# A minibinder against a Legionella DUF1840 protein

The binder covered a mixed surface on a DUF1840 domain-containing protein from Legionella: an exposed strand edge, the helices beside it, an acidic stretch and the hydrophobic end of the C-terminal tail.

The target sequence: MLVTFRCDVYPDITMLDDVAIPLLKIMGHSGSVPGAIIAKDVPAALTRLKSAFKQENNSAELTISNPQSEEEDEDVSLETHAFPLIELFSCAAKEKCNILWDKGTKVPF

The 63-residue starting binder: PSFAEVMYYVERKNYQTAFIKILEEGMEEMAERLIEILKKDPKYKHAVKIGRWVLRKYRRAKS

Predicted starting complex, target first:
């Protein structure tokens, strides 16, 4: 399933639900699709997202792929996936915009 | 999508969107060519890793 994040002040971000739902939950949302975070709540959601990745707690389980990936290209951290979403949320917090997400309709995802 | 449009997303580190836009149009060969081009430059190592991951998800969904 594809999930597309939108706000008025940043280009759309489309990602697989394997990434999108964990990130939403980190931000304190249920992970429901479709959904929204209103402008007044965006700063708190952004803080939760940034805090999860800047902590010194060494969460080795932040990767999306199998922890024992044999392929050199499977080893992408959730933090690396999150970078454009952090930028979208940062712009929305600054410009006081709502953030919405909905599922993509194109196949075969 | 054009190469310029895809690179717009890549330069913003929005790698999943870049490859999903290619694959939504069924342009699997373009995705493979982009990976080959990008892997020549270490600047794009994350784009390559994420591109391969997205391409794998796409192929599994088709099978």
């Amino acid at each position: 399933m594809l999930v597309t994040f939108r706000c008025d002040v940043y280009p759309d971000i489309t990602m697989l639900d394997d990434v999108a739902i964990p990130l939403l939950k980190i931000m304190g949302h249920s992970g429901s699709v479709p959904g929204a975070i209103i402008a007044k709540d965006v700063p708190a959601a952004l803080t939760r997202l940034k805090s999860a990745f800047k902590q010194e707690n060494n969460s080795a389980e932040l990767t999306i792929s199998n922890p024992q990936s044999e392929e050199e290209d499977e080893d992408v951290s959730l933090e690396t996936h999150a970078f454009p979403l952090i930028e979208l949320f940062s712009c929305a917090a600054k410009e006081k915009c709502n953030i919405l997400w909905d599922k993509g309709t194109k196949v075969p995802f | 999508p054009s190469f310029a449009e895809v690179m717009y997303y890549v330069e913003r580190k929005n790698y999943q969107t870049a490859f999903i836009k290619i694959l939504e149009e069924g342009m699997e060969e373009m995705a493979e060519r982009l990976i080959e081009i990008l892997k020549k430059d270490p600047k794009y190592k994350h784009a390559v890793k994420i591109g391969r991951w997205v391409l794998r998800k796409y192929r599994r969904a088709k099978s």

All structures and changes in binding described here were predicted by computation, not observed in experiments. Binder helix 2 lay along the target strand from I13 to L16, while helix 4 reached from target V76 and T80 to P108 and F109 in the tail. Each candidate was made from the best design so far, the incumbent, and compared with it.

## The strand edge and the tail

The first candidate carried Q16L in helix 2. The glutamine had rested against target M15 and H81, hydrogen-bonding to H81 and the backbone of target L16. This candidate underperformed the starting design in silico. Leucine kept only the M15 contact, and binder T17 lost its backbone pairing with target T14, suggesting that a polar side chain here helped align the helix with the strand.

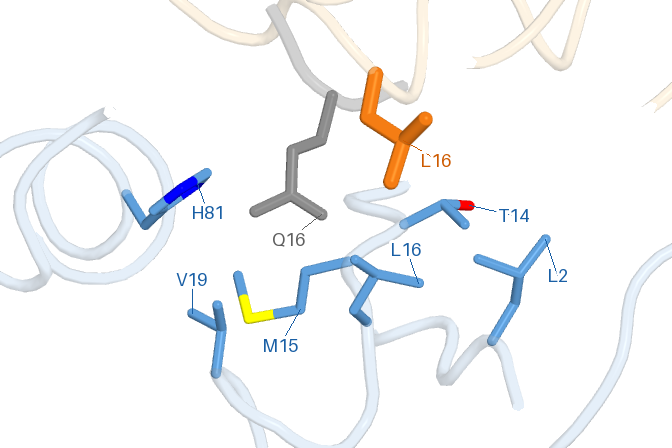
Q16L near target M15, L16 and H81, with the old side chain gray, the new one orange and target residues blue. In every panel, a dashed line is a polar contact in that particular model; only those that persist from model to model count as bonds in the text.

Y58I replaced a helix 4 tyrosine that lay against target P108 and F109. It underperformed by a wide margin in silico. Isoleucine found no lasting contact, binder L23 lost target F109, and binder T17 again lost its backbone pairing. Aromatic rings stack well on proline and phenylalanine, which a short, branched side chain probably could not imitate.

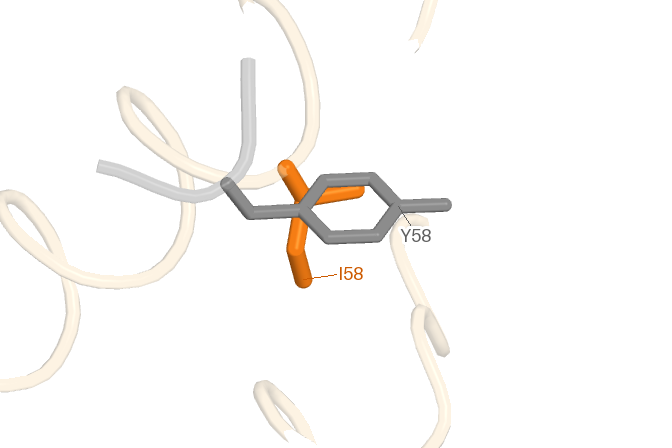
Y58I, with the old binder superimposed on the new pose.

The next candidate combined K13E, at a loop lysine touching target F83, with Y58A, which removed the ring from target P108 and F109. The pair underperformed in silico. Glutamate only grazed target F83 and P84, and alanine reached F109 alone. Either edit could have been responsible, but the penalty was smaller than for Y58I, so isoleucine's shape may have carried its own cost.

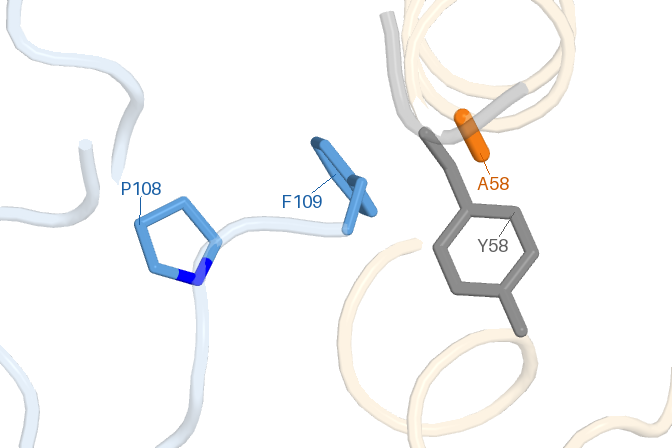
Y58A beside target P108 and F109.

## Around the target helix from T80 to P84

K13R changed the same lysine on target F83 while preserving its charge. In silico it outperformed the starting design and became the incumbent. Arginine also lay against F83, with no new partners; its flat guanidinium group may simply have suited the aromatic ring better.

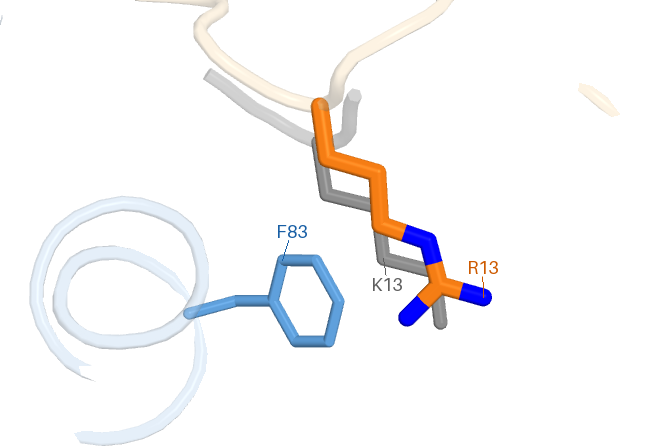
K13R beside target F83.

On that background came Q16N, shortening the glutamine that engaged target M15, L16 and H81, and H46D, replacing a helix 4 histidine on target T80. Together they outperformed the incumbent in silico, and both were kept. Asparagine retained the M15 contact and the H81 hydrogen bond, though not the bond to the L16 backbone. Aspartate stayed on T80, now joined by binder I50, and binder E24 reached target L2. Neither edit could be credited alone, but the contrast with Q16L suggested that the H81 bond was the one worth keeping.

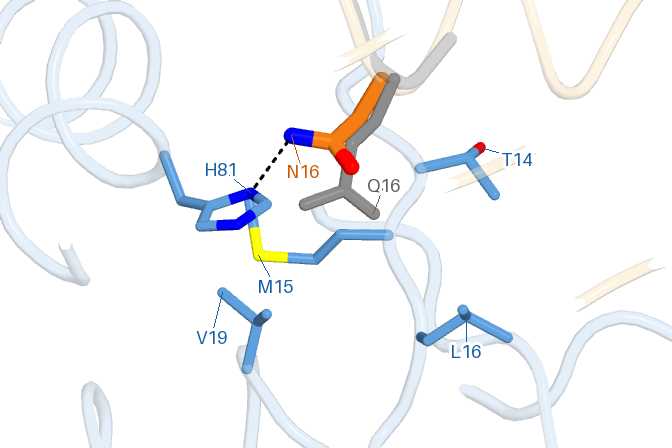
Q16N among target T14, M15, L16, V19 and H81.

N14D altered a loop asparagine that touched target I13 and P84 and hydrogen-bonded to the backbone of target D12. This candidate outperformed the incumbent in silico and took its place. Aspartate kept I13 and P84 but lost the hydrogen bond, and binder E24 left target L2, so the contacts did not explain the gain. One possibility is that a negative charge stabilized the nearby start of helix 2.

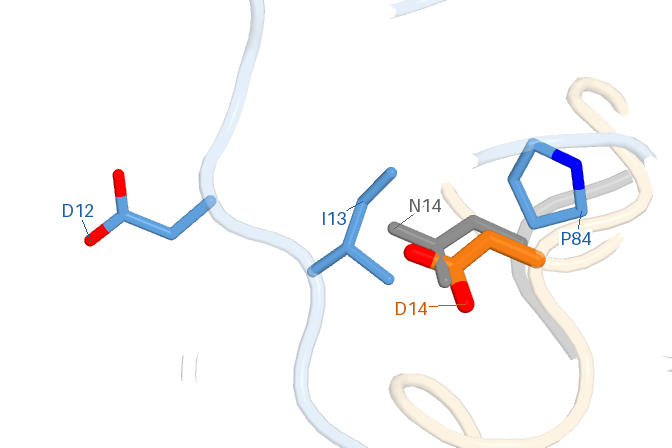
N14D with target D12, I13 and P84.

## From the acidic stretch to the tail

R52K and R56K exchanged two helix 4 arginines for lysines. Binder R52 had no regular partner on the target, whereas R56 formed a salt bridge with target D73. The candidate ran level with the incumbent in silico and was not adopted. Neither lysine held a contact, suggesting that this bridge contributed little.

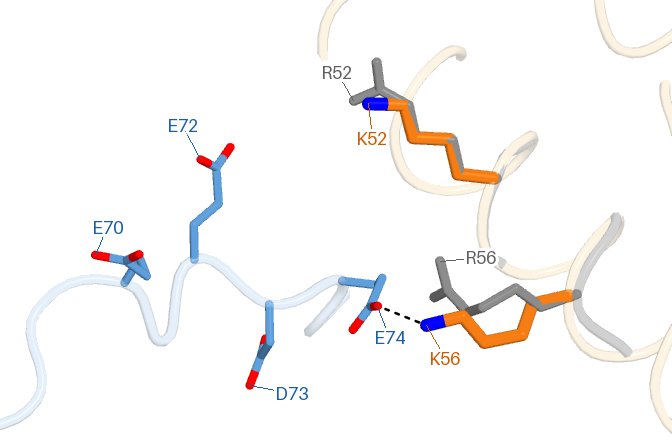
R56K and R52K, with target E70, E72, D73 and E74.

K57V removed a lysine that leaned on target L16 and paired with target D18. Predicted performance hardly moved, and lysine stayed. Valine preserved the L16 contact without the salt bridge, while binder I50 lost target T80. The charge pair seemed dispensable, as is common where water competes for both partners.

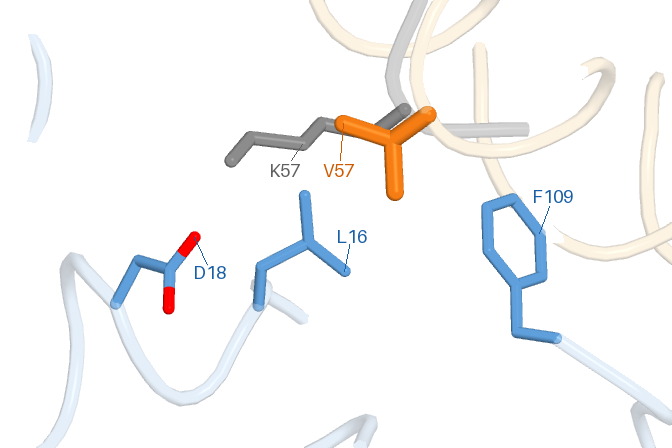
K57V near target L16, D18 and F109.

Y58W enlarged the ring resting on target P108 and F109. The result was a near tie in silico, so tyrosine remained. Tryptophan kept both contacts, although the bridge from binder R56 to target D73 disappeared. Taken with isoleucine and alanine, this suggested that the tail favored an aromatic face but gained nothing from a larger one.

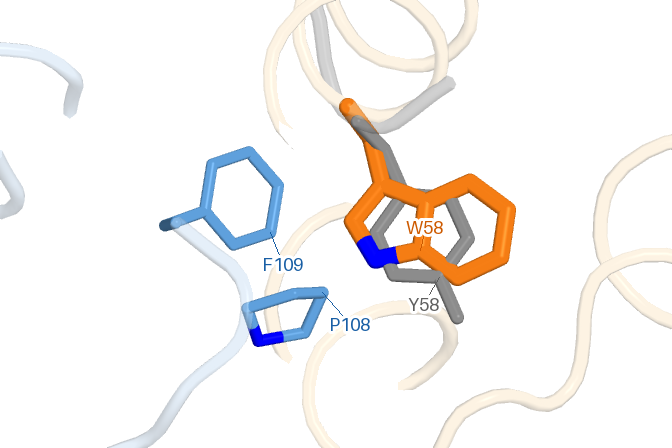
Y58W against target P108 and F109.

## The hydrophobic patches at M15 and V76

I20R put a charge in helix 2 where isoleucine had nestled among target L2, T14, M15 and F109. It underperformed severely in silico. The binder could not be placed reliably, leaving no new contacts to interpret. The likely difficulty was burying a long, charged side chain in a mostly nonpolar hollow.

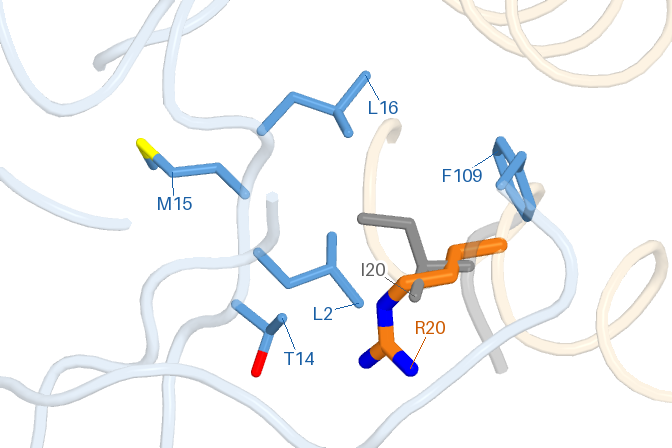
I20R with target L2, T14, M15, L16 and F109.

K49R changed a helix 4 lysine that lay on target V76. It roughly matched the incumbent in silico and was set aside. Arginine merely brushed target E72, D73 and V76, apparently gaining little from the nearby acids.

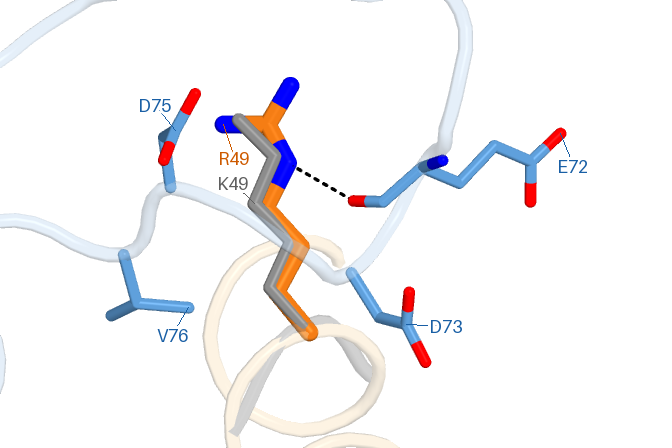
K49R near target E72, D73, D75 and V76.

One residue along, I50S replaced an isoleucine spanning target V76, T80 and H81. The serine candidate underperformed in silico. It made only glancing contact with V76 and T80, while binder W53 lost target D18 and binder R56 lost target D73. A small polar side chain probably left this patch underfilled.

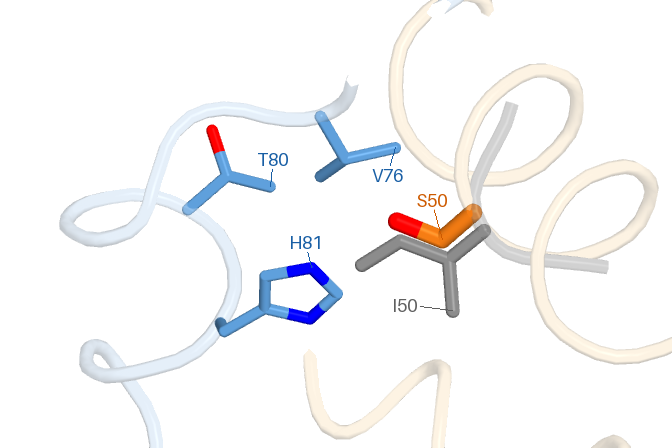
I50S facing target V76, T80 and H81.

## The strand edge and its flanks

D14N restored the original asparagine where aspartate touched target I13 and P84, and the accompanying N16I replaced the amide that contacted target M15 and bonded to H81. In silico, the combination greatly underperformed the incumbent. Binder N14 regained the target D12 backbone but lost P84. Isoleucine touched target T14, M15 and H81 without a hydrogen bond, and binder T17 lost its backbone pairing. This echoed Q16L, though undoing the favorable N14D probably contributed too.

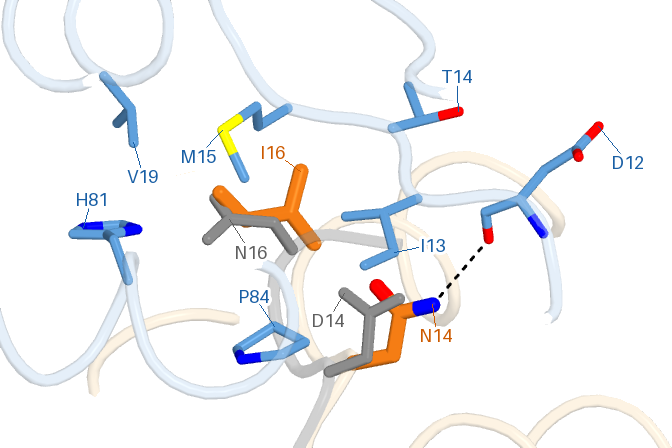
D14N and N16I with target D12, I13, T14, M15, H81 and P84.

R13G stripped away the side chain on target F83, while I50F put a ring where isoleucine met target V76, T80 and H81. This pair underperformed heavily in silico, and no trustworthy binding arrangement emerged. A looser loop without its F83 contact, crowding by phenylalanine, or both could have been the cause.

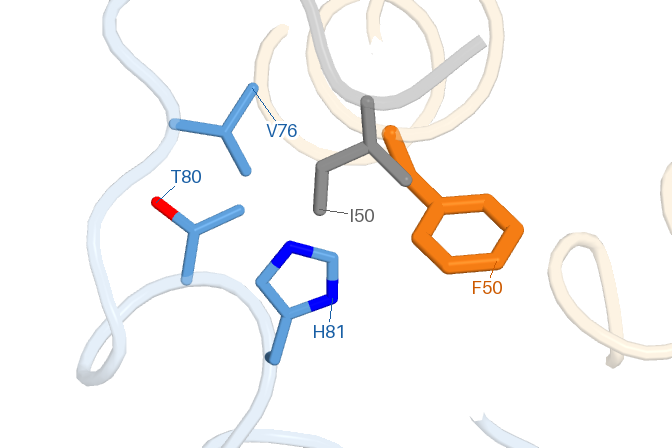
I50F beside target V76, T80 and H81.

E24K reversed the charge of a helix 2 glutamate lying against target K106. The predicted outcome was essentially unchanged, and glutamate was retained. Lysine contacted target L2 instead, suggesting that this position could accommodate either charge.

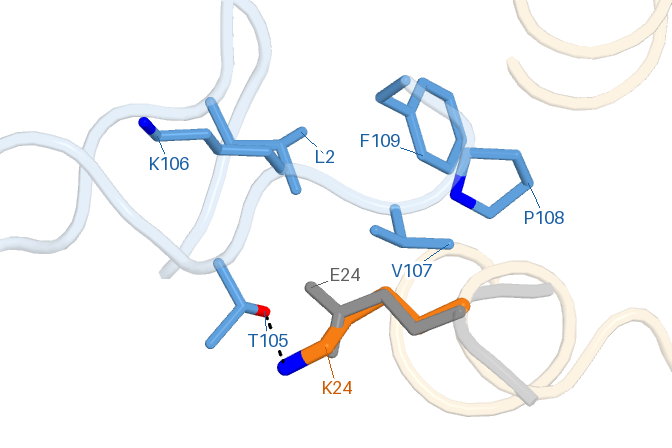
E24K near target L2 and the tail from T105 to F109.

D14P replaced the aspartate on target I13 and P84, together with T17D at the threonine that hydrogen-bonded to the target T14 backbone through both its own backbone and its side chain. The candidate underperformed sharply in silico and yielded no dependable placement. Aspartate cannot donate a hydrogen bond as threonine's hydroxyl does, and proline may have distorted the loop, but their effects could not be separated.

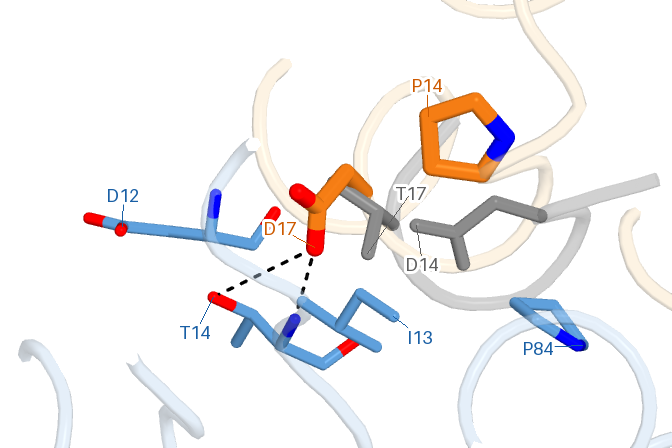
T17D and D14P with target D12, I13, T14 and P84.

## The interface as a whole

The best design carried K13R, N14D, Q16N and H46D, and it far outperformed the starting binder in silico.

Its sequence: PSFAEVMYYVERRDYNTAFIKILEEGMEEMAERLIEILKKDPKYKDAVKIGRWVLRKYRRAKS

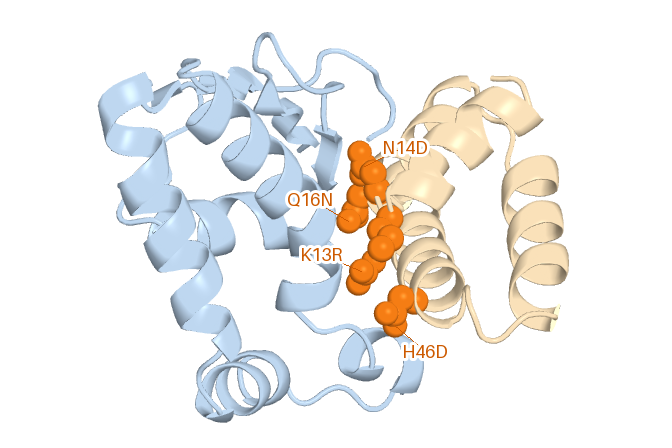
The final complex, with the target pale blue, the binder pale orange and side chains that differ from the start as orange spheres.

The predictions favored a binder with polar anchors along the strand edge and nonpolar packing around them. The anchors were binder T17, bonded to the target T14 backbone, and an amide at 16, bonded to target H81. The packing came from isoleucines at binder positions 20 and 50 and a tyrosine or tryptophan at 58 against target P108 and F109; binder W53 also made broad contact but was never varied. In the binder's loop, arginine was preferred at 13 and aspartate at 14, while aspartate at 46 in helix 4 was supported only alongside Q16N.

Edits to the charged binder residues at 24, 49, 52, 56 and 57 made little difference to predicted binding. The changes to avoid, by these predictions, were a charge at 20, a small polar residue at 50, an aliphatic side chain at 16 and loss of the ring at 58.